Student: The target is a Kazal-like domain-containing protein from Bacteroidota: MKKISAVFILLSIITFSSCSKYKNDGCIDEKRIKENAPCNKMLLPVCGCNGKTYGNACVAENAGVLSWKEGKCN

The starting antibody Fv, numbered sequentially along each chain, is: VH: QVQLQQSGAEVKKPGESLKISCEASGYSFTDYGIGWVRQMPGKGLEWMGIIVLSMNIIRYSPPFQGQVTITADRSITTAYLEWSSLKASDTAMYYCARGDTRNPGGTMDPWGQGTLVTVSS VL: DIQMTQSPDSLAVSLGERATINCESSQTLLFEEYDKNALAWYQQKPGQPPKLLISWASNRASGVPDRFSGSGSGTSFTLTISSLQAEDVAVYYCQQYDQLPWTFGQGTRLEIK

Co-folded model of the target and the binder:
Amino acid sequence: MKKISAVFILLSIITFSSCSKYKNDGCIDEKRIKENAPCNKMLLPVCGCNGKTYGNACVAENAGVLSWKEGKCN
Amino acid sequence: QVQLQQSGAEVKKPGESLKISCEASGYSFTDYGIGWVRQMPGKGLEWMGIIVLSMNIIRYSPPFQGQVTITADRSITTAYLEWSSLKASDTAMYYCARGDTRNPGGTMDPWGQGTLVTVSS
Amino acid sequence: DIQMTQSPDSLAVSLGERATINCESSQTLLFEEYDKNALAWYQQKPGQPPKLLISWASNRASGVPDRFSGSGSGTSFTLTISSLQAEDVAVYYCQQYDQLPWTFGQGTRLEIK
């Protein structure tokens, strides 16, 4: 019971981490995240390498996104 | 407070160059954009493009790409709209407007008073 | 490009009555990151530059009277003037800023009946 629960919890953690890897597939550098850094207020959307649309390049950069293209994601 | 003061009306002939100005005051010039909007006589508003100094970005609406040049001079907080060779079809009112603003933005507030450009033979 | 279509092209409304102006976009204006519709309304009185009235579909700009309200979502939006005043004679424009190029509706002329 305890060993099965511990193994299941570990497998669940590993599985959950694998499911969230889309955010960490080399697109986001967590060391670059600046949660409280100000950005200009212009809505000039960019599409991050993680497939997420950001309001502008400043917002993407502060989210740790390493590369993006101009425009919203499709 | 926040003001955009545009240069005066212009009367030009086809083929002449023109550079009109929009001087900003009352705010941190580089924190916002300056957009340009055309209004042909009796017609609606047309977004021409924008310069965003904090991001070093200039973007044009496709009909105006290659037809006009948007620049700015940070030292005198002034944006410019320039034609290298005017056409009669360039006759219109031209507004500058501060591209912003309130988080997040893409609206334009405030607007300059407008510069009337008349191009005729 | 996102096309913006206003209706009607013009209308006449009696003083104190409700005026309603519609704006329809060719694509949704919902900016999902902010869960808000990137739609503004402007007023242009005769001989004056445009003035921002509404941002994010429903947010009144500073100094805009309470009789002006915006509503709608997705592709369909409405500007309402609850009790028309003489100084409200103007052309009204919607504008999308969801994506470049930013585009305006063709304008709606409002007159006193």

Tutor: Every structure and effect on binding here comes from computation, not experiment.

Student: Should replacing light-chain alanine 38 to arginine, in CDR-L1, be avoided?

Tutor: The starting design has no reliable pose, so Ala38 has no known contacts. Yes, predicted binding drops. The variant's pose is also uncertain, leaving the cause unclear.

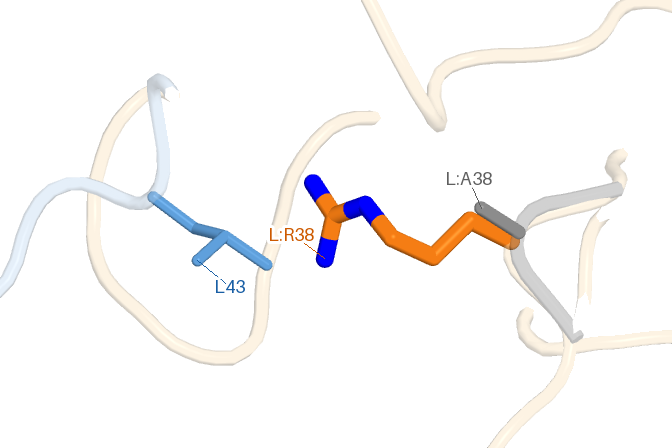
Light-chain alanine 38 to arginine near target Leu43, with the old binder overlaid on the new pose (old side chain gray, new orange, target blue). The close-ups each come from a single predicted structure, whose polar contacts are dashed; the text goes by what most predictions agree on, which may be fewer bonds.

Student: Take heavy-chain aspartate 31 to leucine, arginine 59 to proline and glycine 106 to aspartate, with light-chain aspartate 98 to lysine. Improvement or regression?

Tutor: Again, the old contacts are unknown. A predicted regression, with no dependable pose to explain it.

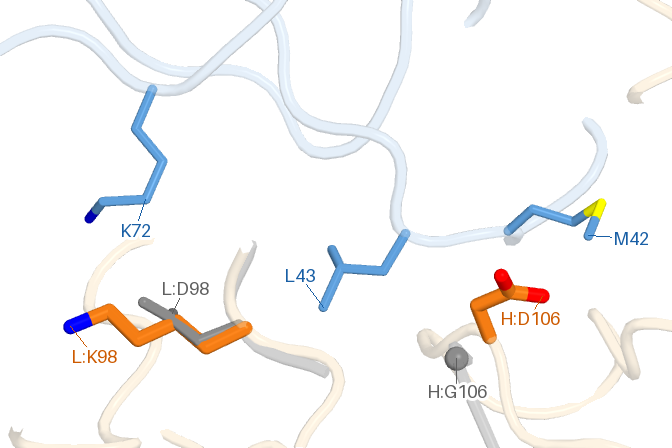
Light-chain aspartate 98 to lysine and heavy-chain glycine 106 to aspartate, with target Met42, Leu43 and Lys72.

Student: Is heavy-chain arginine 59 to histidine harmful or helpful?

Tutor: This CDR-H2 arginine has no established partner in the starting design. Harmful, the prediction suggests. Histidine is shorter and mostly uncharged, but no trustworthy pose shows whether that matters.

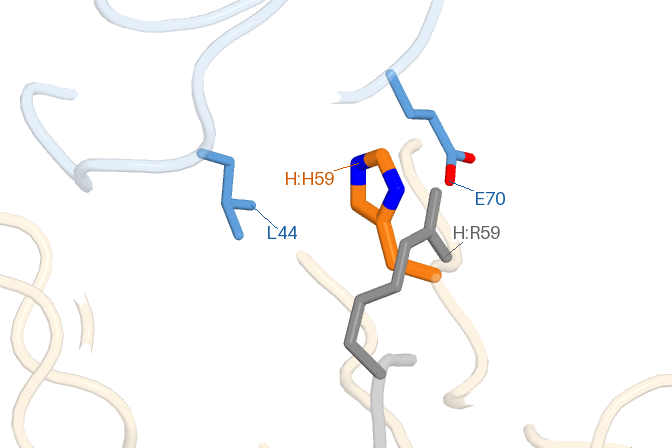
Heavy-chain arginine 59 to histidine, with target Leu44 and Glu70.

Student: What is expected from heavy-chain asparagine 103 to lysine?

Tutor: Asn103 sits in CDR-H3, its contacts unknown. Probably much improved binding, and this variant becomes the reference. A credible pose emerges, with the antibody gathered around target Met42 and Leu43. Lys103 only grazes target Lys41 and Met42, so the benefit may be indirect, perhaps through loop shape.

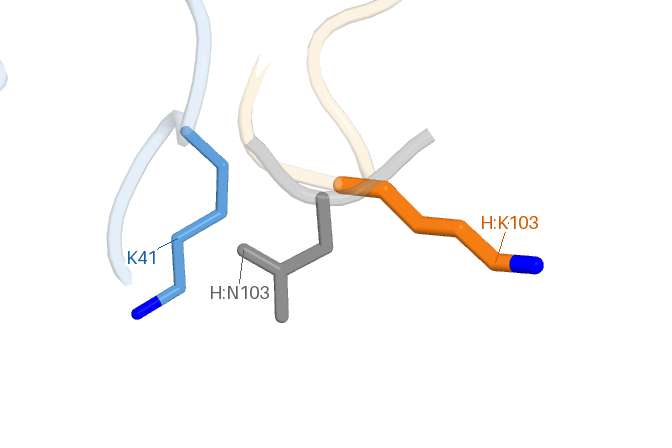
Heavy-chain asparagine 103 to lysine, beside target Lys41.

Student: Should I avoid combining heavy-chain arginine 59 to asparagine and glycine 105 to histidine with light-chain leucine 30 to phenylalanine and aspartate 98 to glutamate?

Tutor: In the reference, Arg59 forms a salt bridge with target Glu70, and Gly105 a backbone hydrogen bond with target Leu43. Leu30 brushes target Lys72, with which Asp98 forms a salt bridge. Yes, predicted binding drops sharply and the pose becomes unreliable. Losing Arg59's charge may contribute, but it is not isolated here.

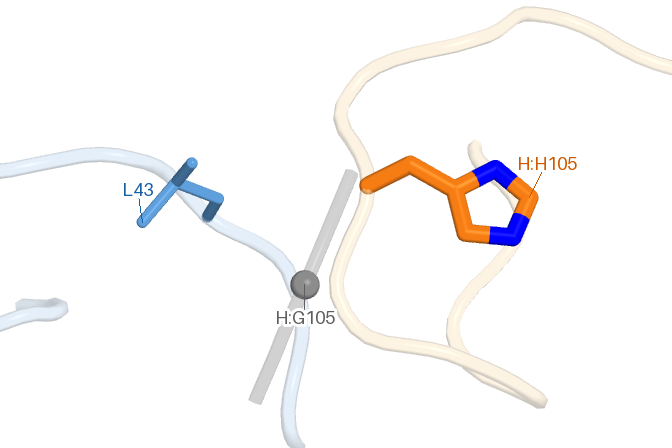
Heavy-chain glycine 105 to histidine, beside target Leu43.

Student: Are heavy-chain methionine 55 to phenylalanine and glycine 105 to methionine, plus light-chain tyrosine 97 to tryptophan and leucine 100 to methionine, an improvement or a regression?

Tutor: On the target, Met55 rests against Asn40 and Asn56, Gly105 bonds to Leu43, Tyr97 presses on Leu43, and Leu100 meets Leu44. A large predicted regression, with no clear pose. The added bulk may crowd a close fit.

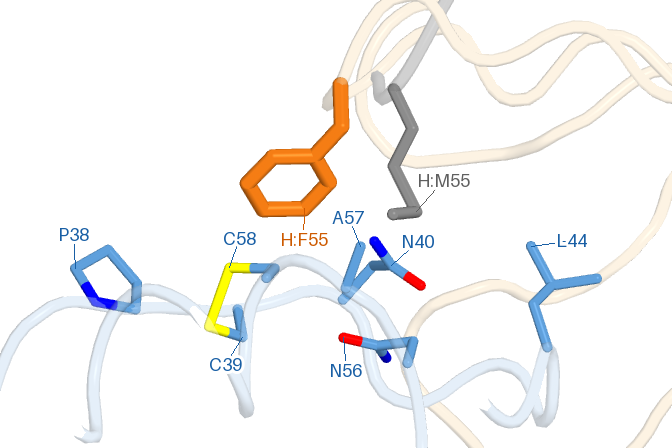
Heavy-chain methionine 55 to phenylalanine, near target Asn40, Asn56 and Ala57.

Student: Are heavy-chain arginine 59 to proline, lysine 103 to asparagine and glycine 105 to alanine, with light-chain aspartate 98 to leucine, harmful or helpful?

Tutor: These positions supply the salt bridges to target Glu70 and Lys72, the backbone bond to Leu43, and slight contact with Lys41 and Met42. Very harmful, by prediction, and the pose is uncertain. Removing both charge pairs and restoring the starting asparagine could each contribute.

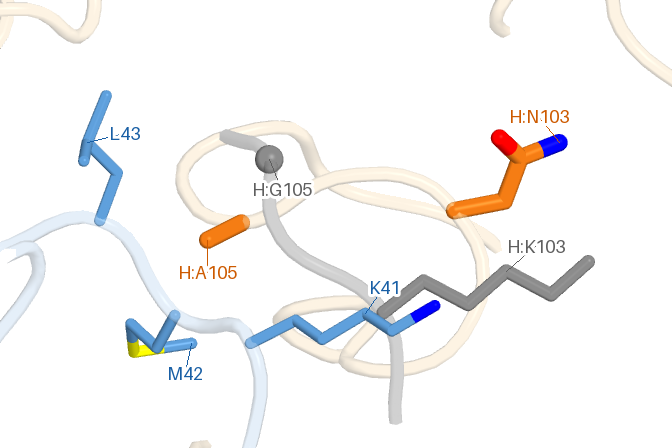
Heavy-chain glycine 105 to alanine and lysine 103 to asparagine, with target Lys41, Met42 and Leu43.

Student: What is expected from heavy-chain glycine 33 to isoleucine and proline 104 to phenylalanine, with light-chain phenylalanine 31 to isoleucine and tryptophan 102 to lysine?

Tutor: Gly33 makes no consistent contact. Pro104 lies against target Lys41, Phe31 against target Leu43, Pro45, Gly55 and Lys72, and Trp102 against target Met42. Probably much diminished binding, without a convincing pose. Losing two aromatic surfaces and putting a charge beside Met42 are plausible causes.

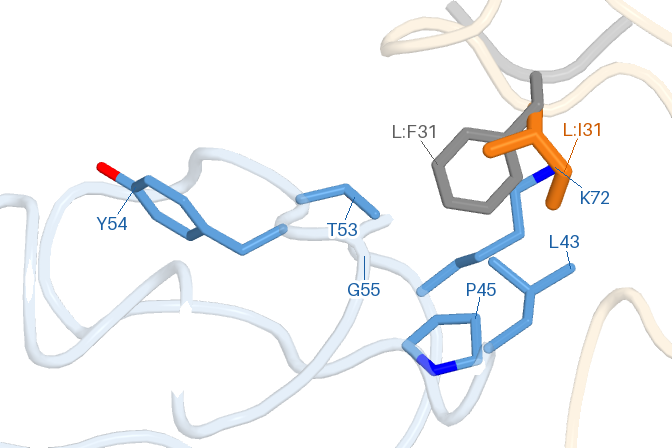
Light-chain phenylalanine 31 to isoleucine, near target Leu43, Pro45, Gly55 and Lys72.

Student: Should light-chain tyrosine 97 to isoleucine be avoided?

Tutor: Tyr97, in CDR-L3, packs against target Leu43. Yes, predicted binding falls steeply, and no firm pose remains. Isoleucine is hydrophobic too, so tyrosine's shape, reach or hydroxyl presumably matters.

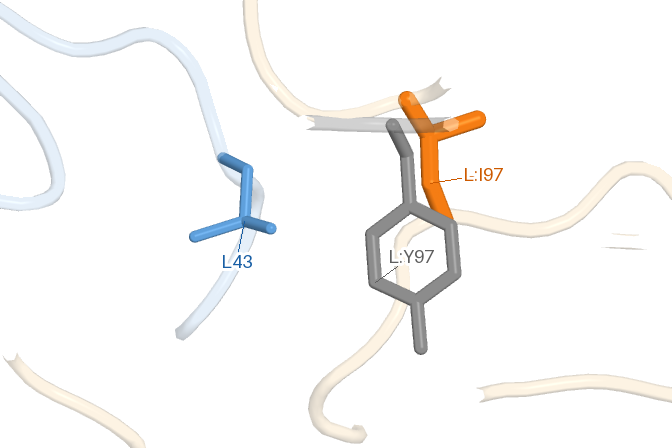
Light-chain tyrosine 97 to isoleucine, beside target Leu43.

Student: Are heavy-chain aspartate 100 to glutamate, lysine 103 to glycine and glycine 105 to arginine, with light-chain aspartate 98 to asparagine, an improvement or a regression?

Tutor: Asp100 grazes target Met42, and Lys103 grazes Lys41 and Met42. Gly105 bonds to target Leu43, and Asp98 pairs with target Lys72. A predicted improvement, and all four replacements enter the reference.

Glu100 and Gly103 remain marginal contacts, Arg105 keeps the backbone bond, and Asn98 hydrogen-bonds to Lys72. Heavy-chain Val52 gains target Met42, heavy-chain Pro104 shifts from Lys41 to Leu43, and light-chain Glu33 gains Thr53. Packing loosens between heavy-chain Ile57 and target Leu44, and between light-chain Phe31 and target Gly55. This repacking may explain the gain, though no single replacement can be credited. Evidently neither Lys103 nor the Lys72 salt bridge is indispensable.

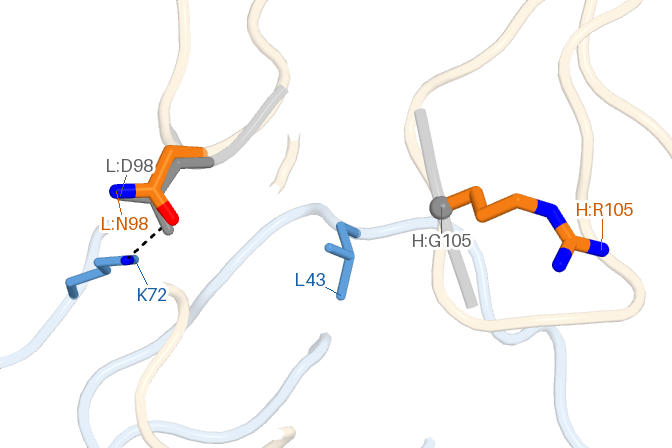
Heavy-chain glycine 105 to arginine and light-chain aspartate 98 to asparagine, with target Leu43 and Lys72.

Student: Is heavy-chain threonine 101 to glutamate harmful or helpful?

Tutor: Thr101, in CDR-H3, nestles against target Asn40 and Met42 and makes a backbone hydrogen bond with Lys41. Very harmful, according to the prediction. Glu101 merely skims Lys41. Heavy-chain Arg105 picks up a backbone bond there and Arg59 packs against target Glu70, apparently without compensating. A long, charged side chain seems ill-suited to threonine's compact site.

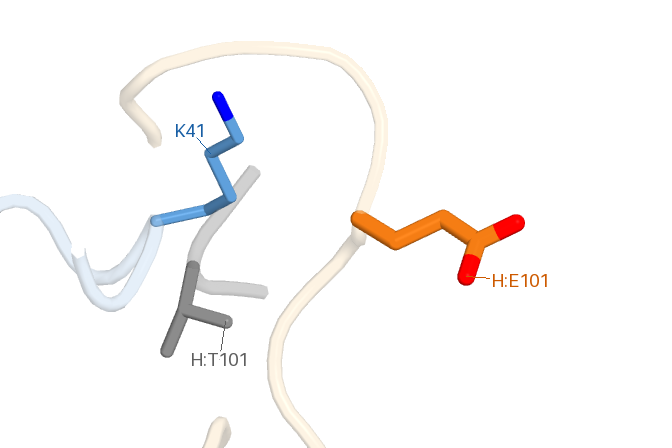
Heavy-chain threonine 101 to glutamate near target Lys41, with the old binder overlaid on the new pose.

Student: What is expected from light-chain phenylalanine 31 to leucine?

Tutor: This CDR-L1 ring touches target Leu43, Pro45 and Lys72. Probably far weaker binding, with no reliable pose. Leucine likely cannot span that patch as a flat ring does.

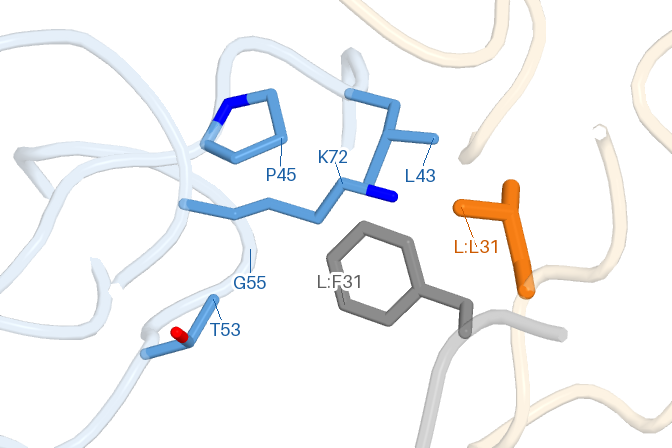
Light-chain phenylalanine 31 to leucine, near target Leu43, Pro45 and Lys72.

Student: Should heavy-chain arginine 59 to asparagine, on its own, be avoided?

Tutor: Arg59 still forms its salt bridge with target Glu70. Yes, predicted binding drops greatly. Asn59 hydrogen-bonds to Glu70, but a short, neutral amide seems a poor substitute for arginine's reach and charge, consistent with the histidine result.

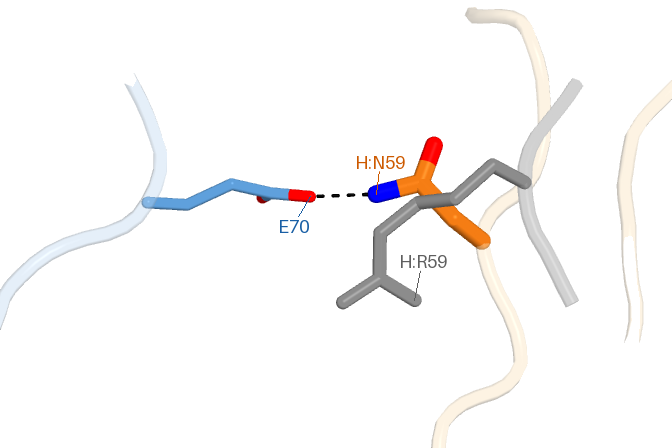
Heavy-chain arginine 59 to asparagine, beside target Glu70.

Student: Take heavy-chain isoleucine 57 to valine and arginine 105 to leucine, with light-chain glutamate 33 to glutamine and tyrosine 34 to glutamine. Improvement or regression?

Tutor: Ile57 brushes target Leu44, Arg105 bonds to target Leu43, Glu33 meets target Thr53, and Tyr34 packs against Leu43. A large predicted regression, leaving the pose in doubt. Losing a ring beside Leu43 is one possible cause among the four.

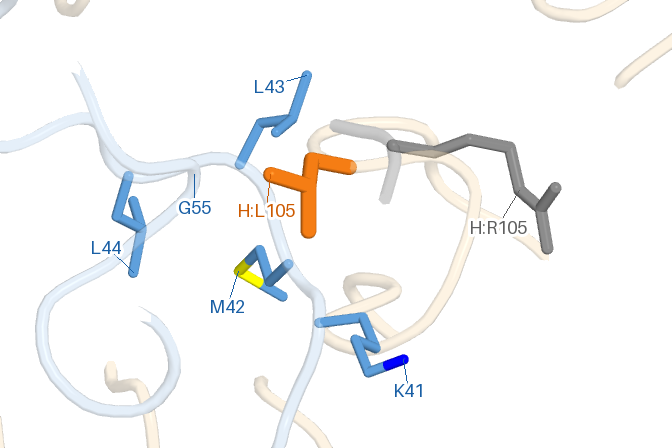
Heavy-chain arginine 105 to leucine near target Met42, Leu43 and Leu44, with the variant overlaid on the earlier design's pose.

Student: Is heavy-chain glycine 99 to tyrosine harmful or helpful?

Tutor: Gly99, in CDR-H3, just reaches target Met42. Strongly harmful, in the model. Tyr99 packs against Met42 and heavy-chain Arg59 against target Glu70, but heavy-chain Pro104 loses target Leu43. The ring may displace the loop, costing more than its new contact earns.

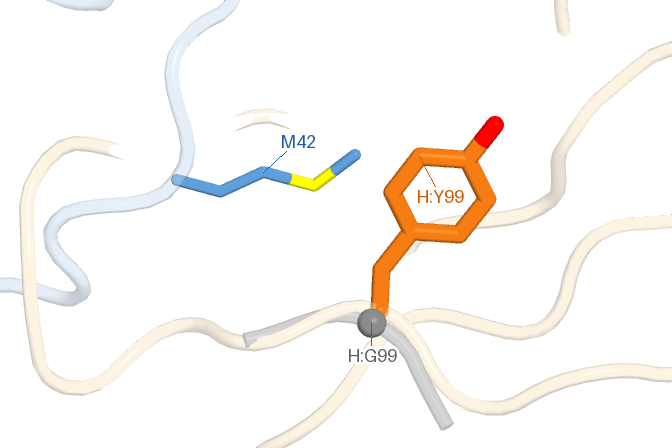
Heavy-chain glycine 99 to tyrosine, beside target Met42.

Student: What is expected from light-chain phenylalanine 31 to leucine, tyrosine 34 to phenylalanine, tyrosine 97 to phenylalanine and asparagine 98 to aspartate?

Tutor: All three rings contact target Leu43, Phe31 also touches Pro45 and Lys72, and Asn98 hydrogen-bonds to Lys72. Probably much diminished binding, with no dependable pose. Leu31 alone was already costly, so this says little about the tyrosine hydroxyls.

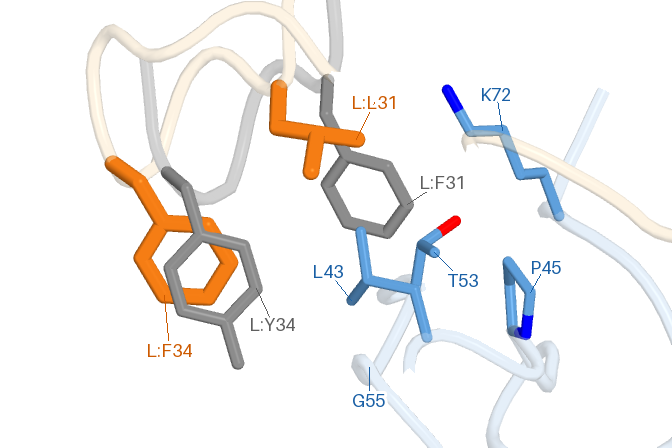
Light-chain phenylalanine 31 to leucine and tyrosine 34 to phenylalanine near target Leu43, Pro45 and Lys72, with the variant overlaid on the earlier design's pose.

Student: Which design is best overall?

Tutor: The one carrying heavy-chain Glu100, Gly103 and Arg105 with light-chain Asn98: VH: QVQLQQSGAEVKKPGESLKISCEASGYSFTDYGIGWVRQMPGKGLEWMGIIVLSMNIIRYSPPFQGQVTITADRSITTAYLEWSSLKASDTAMYYCARGETRGPRGTMDPWGQGTLVTVSS VL: DIQMTQSPDSLAVSLGERATINCESSQTLLFEEYDKNALAWYQQKPGQPPKLLISWASNRASGVPDRFSGSGSGTSFTLTISSLQAEDVAVYYCQQYNQLPWTFGQGTRLEIK

Its predicted binding is far better than the start's, though confidence in the interface is only moderate.

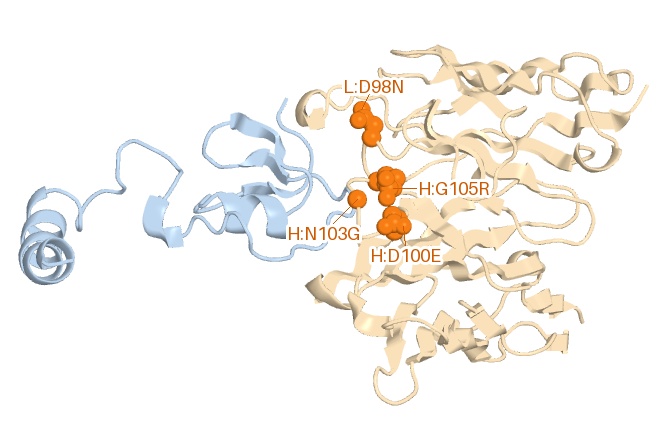
The final complex, target pale blue and binder pale orange, with side chains that differ from the start as orange spheres.

Student: What does this target want from a binder?

Tutor: The predictions favor close, largely hydrophobic packing around target Met42 and Leu43. Light-chain Phe31, Tyr34, Trp56 and Tyr97 surround Leu43 with rings, while heavy-chain Ile50 and Val52 and light-chain Trp102 meet Met42. Heavy-chain Thr101 and Arg105 hydrogen-bond to the target's backbone. Target Glu70 appears to prefer a long, positive partner, heavy-chain Arg59, whereas target Lys72 accepts neutral light-chain Asn98.

They disfavor trading the rings at light-chain 31 or 97 for aliphatic side chains, shortening and neutralizing heavy-chain 59, adding bulk at heavy-chain 99, or placing a long acid at heavy-chain 101.